Interviewer: The target is a polymerase beta nucleotidyltransferase domain-containing protein from Candidatus Roizmanbacteria: MYIGPFYFDTKEIFGKYPEVKLVYFFGSQAEGKAGPMSDYDFAIYFDEKTPKQKRFDLILKLNGILTSLFKTNQVDIVTLNDDVGSLLKYQAIKGKLIYHVEPYKMIAEPQVLNEYFDFQVFSKQHNL

The starting nanobody, numbered sequentially along its chain, is: QVQLVESGGGLVQAGGSLRLSCAASRSNVRIKVMGWYRQAPGKQRELVADITRLGSKRYADSVKGRFTIARDNAKNTAYLQMNSLKPEDTAVYYCNAIRWAGGKESLWGQGTQVTVSS

Predicted starting complex, target first:
Amino acid sequence: MYIGPFYFDTKEIFGKYPEVKLVYFFGSQAEGKAGPMSDYDFAIYFDEKTPKQKRFDLILKLNGILTSLFKTNQVDIVTLNDDVGSLLKYQAIKGKLIYHVEPYKMIAEPQVLNEYFDFQVFSKQHNL
Amino acid sequence: QVQLVESGGGLVQAGGSLRLSCAASRSNVRIKVMGWYRQAPGKQRELVADITRLGSKRYADSVKGRFTIARDNAKNTAYLQMNSLKPEDTAVYYCNAIRWAGGKESLWGQGTQVTVSS
């Protein structure tokens, strides 16, 4: 597939890592608002059995691969498996699903949506 | 040339708290991971905690529930809140940062002493 001027095979990149189950591409580059200072943001859902240390190591490895591919340091990766903020995870799943293994979309997206809507109720109750 | 500036160490009684800070000398440099390692006398350096730009974290088992890592990306600064300190936490704490600059680059602070008295 293409992301901006770059072609890459998402199966060749992400398929090497059986722990990786979903990858979303989101943020300004995904929305077609790309400029030289725009971010390439990726969200990964890992197999739930993957230890947190392994997930972190994979994030670093994949960040290096994508940084080299896009020739920019403006690449960030977030995991959907961790508590990194419900709004950020919600924005990620509204992006482009660029790699997936069945049935993990149906597992992960309801969890993200539930966290986001619970946060929205909490914020209104606490004047946020 | 990116340097890490550490602060916040010292002597504290068991059960007390300390907050470590680590700032990159340049705010306009993208740092992928920031965190701390520690080394006690006669022991190997071990990971304490680290955090990615978008908030993915890991902790050593020995500090889970007591230590909290956070970062401020605008200031390229990481913070380690250390609560319920034990004598076993006594060590030199080293800030670590990872960036990509033509390849993976690992940066280290000078270290700060944390001493927990009983």

Designer: All structures and outcomes here are computed predictions, unconfirmed by measurement.

Interviewer: The first round changes the binder's isoleucine 51 to proline, in CDR2. What happens?

Designer: Ile51 only grazes the target's Phe56. The variant ranks far worse than the start, which remains the reference. It cannot be placed reliably on the target, so contacts offer no explanation. Proline may distort the backbone supporting CDR2.

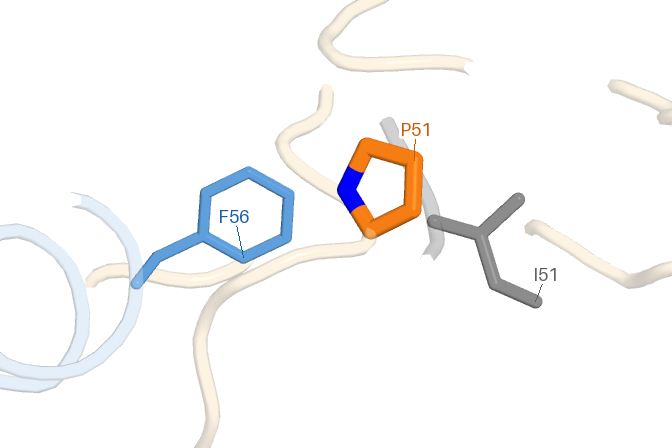
Isoleucine 51 (gray) to proline (orange) near target Phe56 (blue), with the variant laid onto the earlier design's pose. In every panel, a dashed line is a polar contact in that particular model; a bond that most other predictions lack is treated as absent in the text.

Interviewer: What about serine 56 to threonine, also in CDR2?

Designer: Ser56 brushes the target's Phe56, Ile59, Thr79, Asp82 and Val84. Threonine scores above the reference and is carried forward. It rests against target Phe56, Ile59 and Thr79, so a slightly larger side chain probably firms up a loose contact.

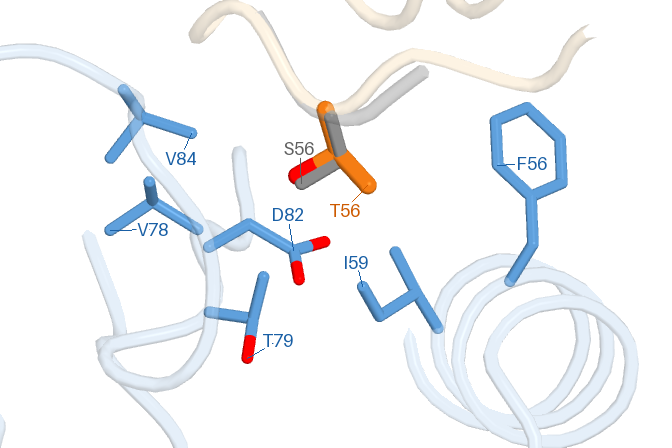
Serine 56 to threonine, with target Phe56, Ile59, Thr79, Asp82 and Val84.

Interviewer: And arginine 30 to serine, in CDR1?

Designer: Arg30 forms salt bridges with target Asp39 and Asp76, and lies along Asn73 and Gln74, hydrogen bonding to both. This variant is a poorer predicted binder, so arginine stays. Serine hardly reaches Asn73 and Gln74. The binder's Lys32 and Arg53 pick up salt bridges to the aspartates, but Lys32 loses its hydrogen bond to target Asn63. Lost reach, lost charge or both could be responsible.

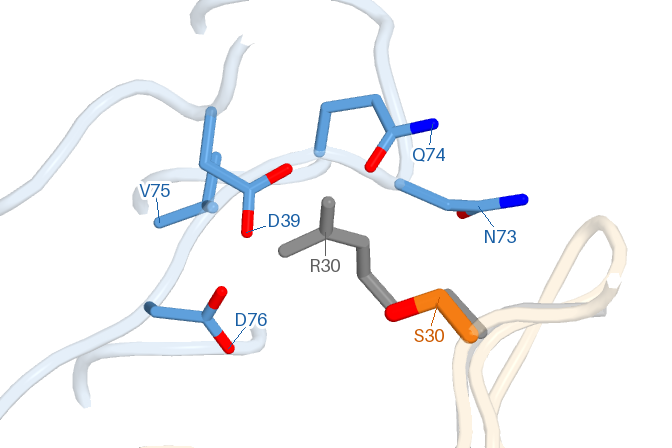
Arginine 30 to serine, with target Asp39, Asn73, Gln74 and Asp76.

Interviewer: How does leucine 54 to tyrosine fare in CDR2?

Designer: Leu54 sits against Asp76 and Val78 on a target strand. Tyrosine ranks worse and is dropped. It touches more of the target, adding Ile77, Leu88 and a hydrogen bond to Asp41, but the binder's Arg30 loses its bond to the backbone of target Asn73. The bulky ring may shift the neighboring contacts.

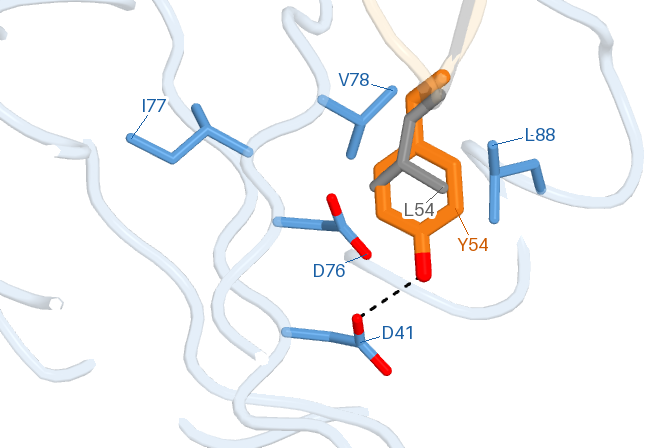
Leucine 54 to tyrosine, with target Asp41, Asp76, Ile77, Val78 and Leu88.

Interviewer: In CDR3, what comes of lysine 104 to histidine?

Designer: Lys104 has no lasting contact with the target. The replacement scores far above the reference and is kept. Histidine settles against Leu60 on a target helix, and the binder's Ile98 takes over from Val33 in touching that leucine. Binder Trp100 trades a backbone hydrogen bond to target Asn73 for packing against it. A compact ring probably covers the hydrophobic Leu60 better than a flexible, charged chain can.

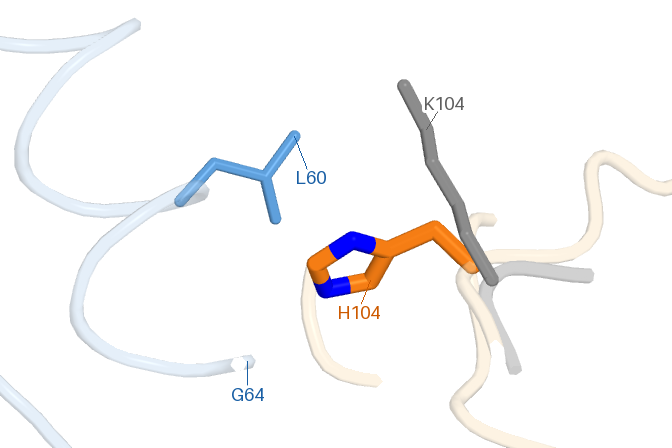
Lysine 104 to histidine, with target Leu60 and Gly64.

Interviewer: Back in CDR2, what does threonine 52 to valine do?

Designer: Thr52 leans on target Phe56. Valine ranks about level with the reference and is not adopted. It touches the same ring, while binder Thr56 gains a hydrogen bond to target Thr79. Valine and threonine are similar in shape, so the hydroxyl at 52 seems to matter little.

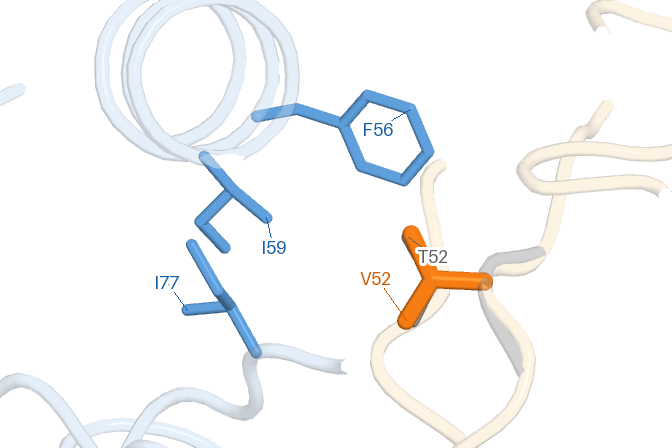
Threonine 52 to valine, with target Phe56, Ile59 and Ile77.

Interviewer: And threonine 52 to phenylalanine?

Designer: Again, the threonine touches only target Phe56. Phenylalanine gives a better predicted binder, which becomes the reference. Its ring reaches Phe56, Ile59 and Leu60 along the target helix. Since valine brings no gain, the benefit probably comes from being large enough to span this hydrophobic patch.

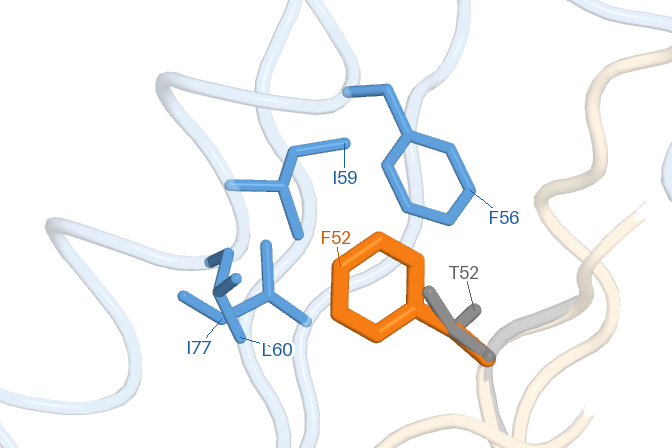
Threonine 52 to phenylalanine, with target Phe56, Ile59, Leu60 and Ile77.

Interviewer: This round changes tryptophan 100 to arginine, in CDR3. How does it compare?

Designer: Trp100 covers target Gly64, Thr67 and Asn73. Arginine scores below the reference, so tryptophan remains. Of those partners it keeps only Asn73, and binder His104 loses hold of target Leu60. New contacts from the binder's Lys32, Arg99 and Ala101 apparently do not compensate. Glycine leaves a shallow space on the helix, which a broad, flat ring likely fills best.

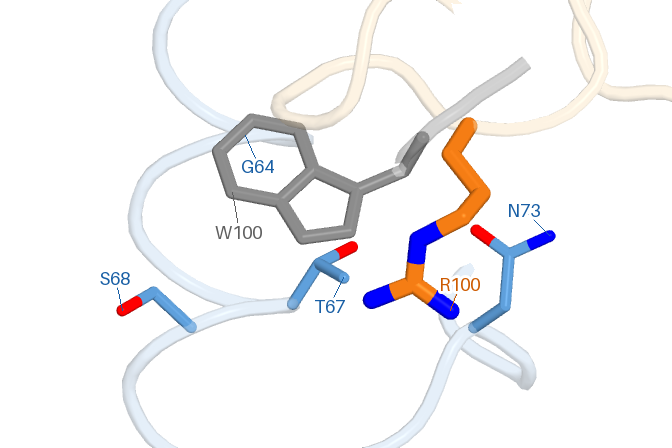
Tryptophan 100 to arginine, with target Gly64, Thr67, Ser68 and Asn73.

Interviewer: What about arginine 53 to asparagine, in CDR2?

Designer: Arg53 lies against target Asp76 and forms a salt bridge with it. The variant ranks worse and is set aside. Asparagine still touches Asp76 and hydrogen bonds to it, which suggests the positive charge matters here. Binder Arg30 also loses its bond to the backbone of target Asn73.

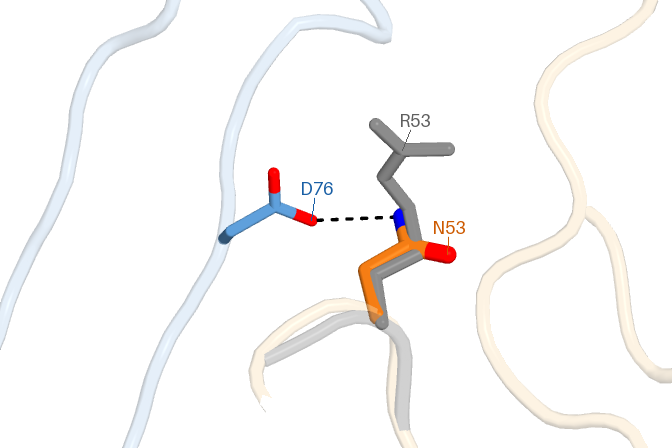
Arginine 53 to asparagine, with target Asp76.

Interviewer: Leucine 54 to tyrosine comes up again, now with Phe52 and His104 in the binder. What is the result?

Designer: Leu54 still contacts target Asp76 and Val78. Once more tyrosine scores below the reference and is dropped. It adds target Leu88 and the hydrogen bond to Asp41, but binder Arg30 and Thr56 lose their bonds to the target backbone at Asn73 and Thr79.

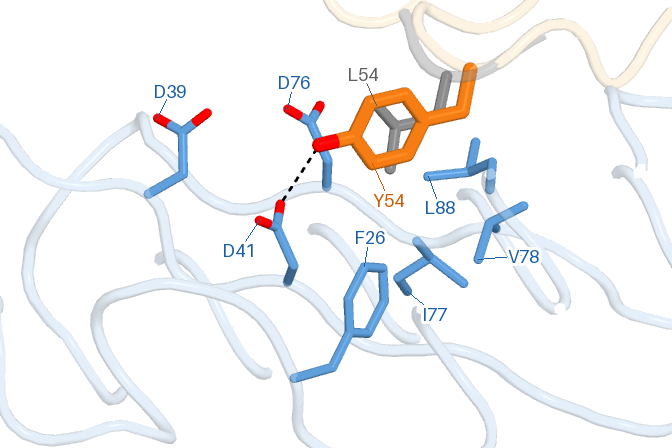
Leucine 54 to tyrosine, with target Phe26, Asp41, Asp76, Val78 and Leu88.

Interviewer: And leucine 54 to phenylalanine?

Designer: Compared with leucine on target Asp76 and Val78, it makes a poorer predicted binder, so Leu54 stays. The ring adds target Asp41, Ile77 and Leu88, yet the same two backbone bonds disappear. Phenylalanine lacks tyrosine's hydroxyl, so aromatic bulk is the likely shared problem.

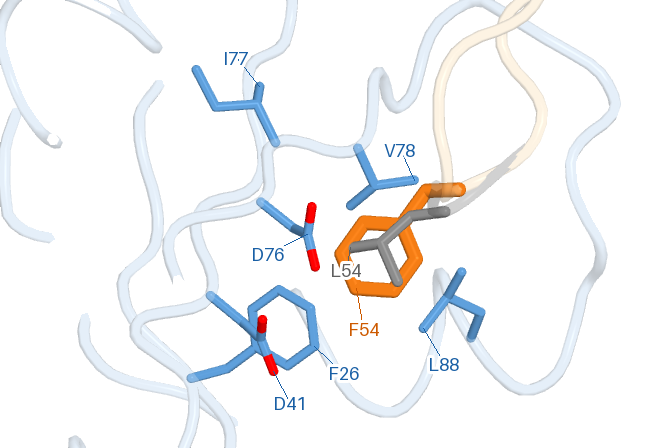
Leucine 54 to phenylalanine, with target Asp41, Asp76, Ile77, Val78 and Leu88.

Interviewer: How does arginine 30 to methionine turn out?

Designer: Arg30 has its salt bridges to target Asp39 and Asp76, plus packing and hydrogen bonds at Asn73 and Gln74. The two designs score about the same, and the reference is unchanged. Methionine preserves only the packing. Taken with serine's result, this suggests that a long side chain matters more here than charge.

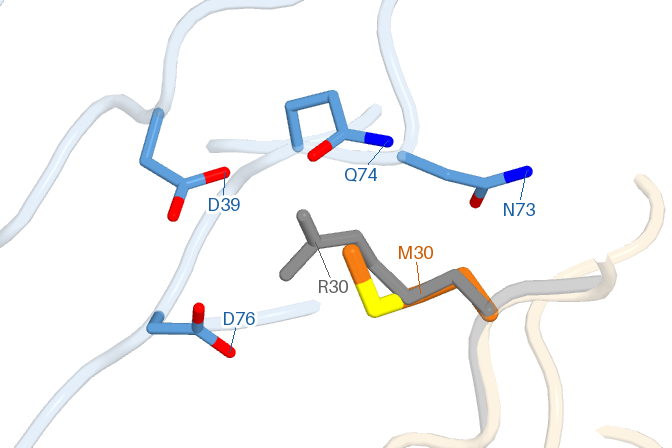
Arginine 30 to methionine, with target Asp39, Asn73, Gln74 and Asp76.

Interviewer: Also in CDR1, what follows from lysine 32 to glycine?

Designer: Lys32 rests on target Asn63 and hydrogen bonds to it, to Thr67 and to the backbone of Asn73 and Val75. Glycine ranks far worse and is discarded. It makes no stable contact. Binder Trp100 shifts from target Gly64 and Thr67 to Leu60 and Asn63, and binder His104 loses its packing against Leu60. The lysine's amino group probably anchors this polar site and helps position CDR3.

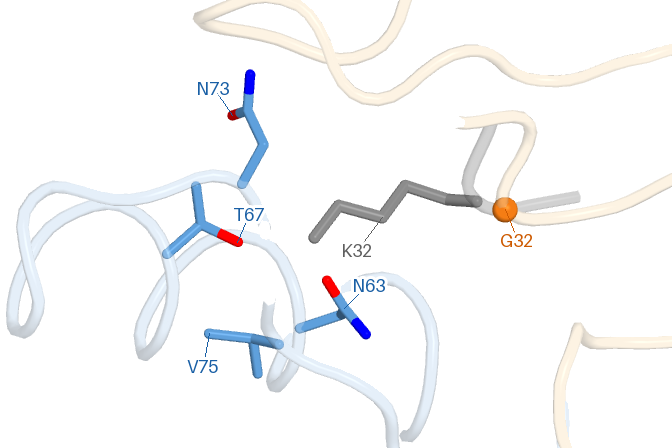
Lysine 32 to glycine, with target Asn63, Thr67, Asn73 and Val75.

Interviewer: What about threonine 56 to aspartate in the binder?

Designer: In the current reference, Thr56 touches target Thr79 and hydrogen bonds to its backbone. The ranking is essentially unchanged, so threonine stays. Aspartate keeps both interactions and adds target Val78, but sits near the like charge of Asp82, while binder Arg58 loses its salt bridge to target Asp57. The gains and costs may cancel.

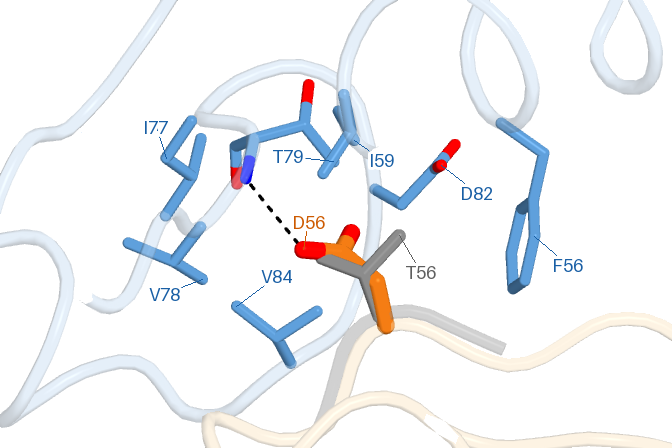
Threonine 56 to aspartate, with target Val78, Thr79, Asp82 and Val84.

Interviewer: And tryptophan 100 to serine?

Designer: Trp100 lies across target Gly64, Thr67 and Asn73. Serine scores far below the reference and is not kept. It only skims Asn73. The hydrogen bonds from binder Arg30 to target Gln74 and from binder His104 to target Leu60 also go, although binder Arg53 gains a salt bridge to target Asp39. Serine's larger penalty relative to arginine fits a need to cover this surface.

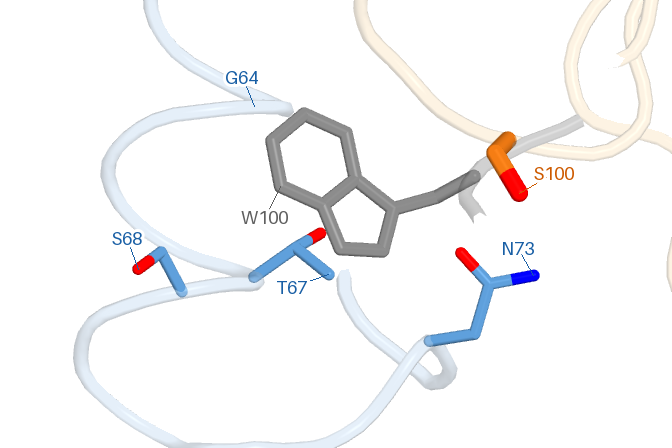
Tryptophan 100 to serine, with target Gly64, Thr67, Ser68 and Asn73.

Interviewer: Which design ranks best overall?

Designer: The one combining serine 56 to threonine, lysine 104 to histidine and threonine 52 to phenylalanine. It is a far better predicted binder than the start, with a confidently modelled interface: QVQLVESGGGLVQAGGSLRLSCAASRSNVRIKVMGWYRQAPGKQRELVADIFRLGTKRYADSVKGRFTIARDNAKNTAYLQMNSLKPEDTAVYYCNAIRWAGGHESLWGQGTQVTVSS

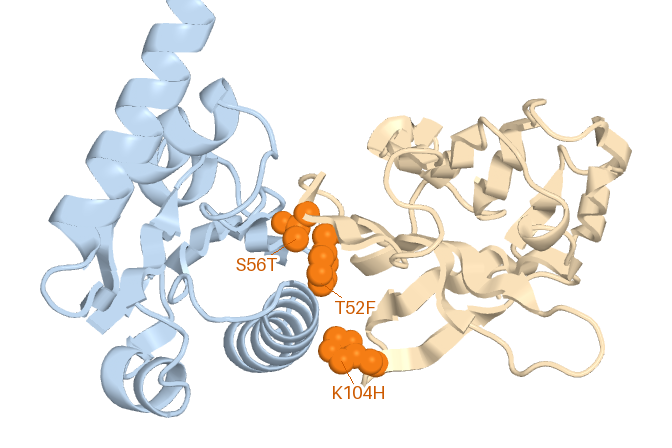
The final complex, with the target pale blue, the binder pale orange and the side chains that differ from the start as orange spheres.

Interviewer: What does this target want from a binder?

Designer: The predictions favor rings along the target helix: binder Phe52 over Phe56, Ile59 and Leu60, binder His104 against Leu60, and binder Trp100 over Gly64 and Thr67. They also favor lysine at binder position 32, bonding into the polar site around target Asn63, and a positive charge at 53 facing target Asp76. Binder position 30 appears to need length, with arginine or methionine serving. At 56, threonine or aspartate can hold target Thr79.

The replacements to avoid are proline at 51, aromatic rings at 54, where leucine ranks better despite touching less, very small residues at 30, 32 or 100, and arginine in place of Trp100.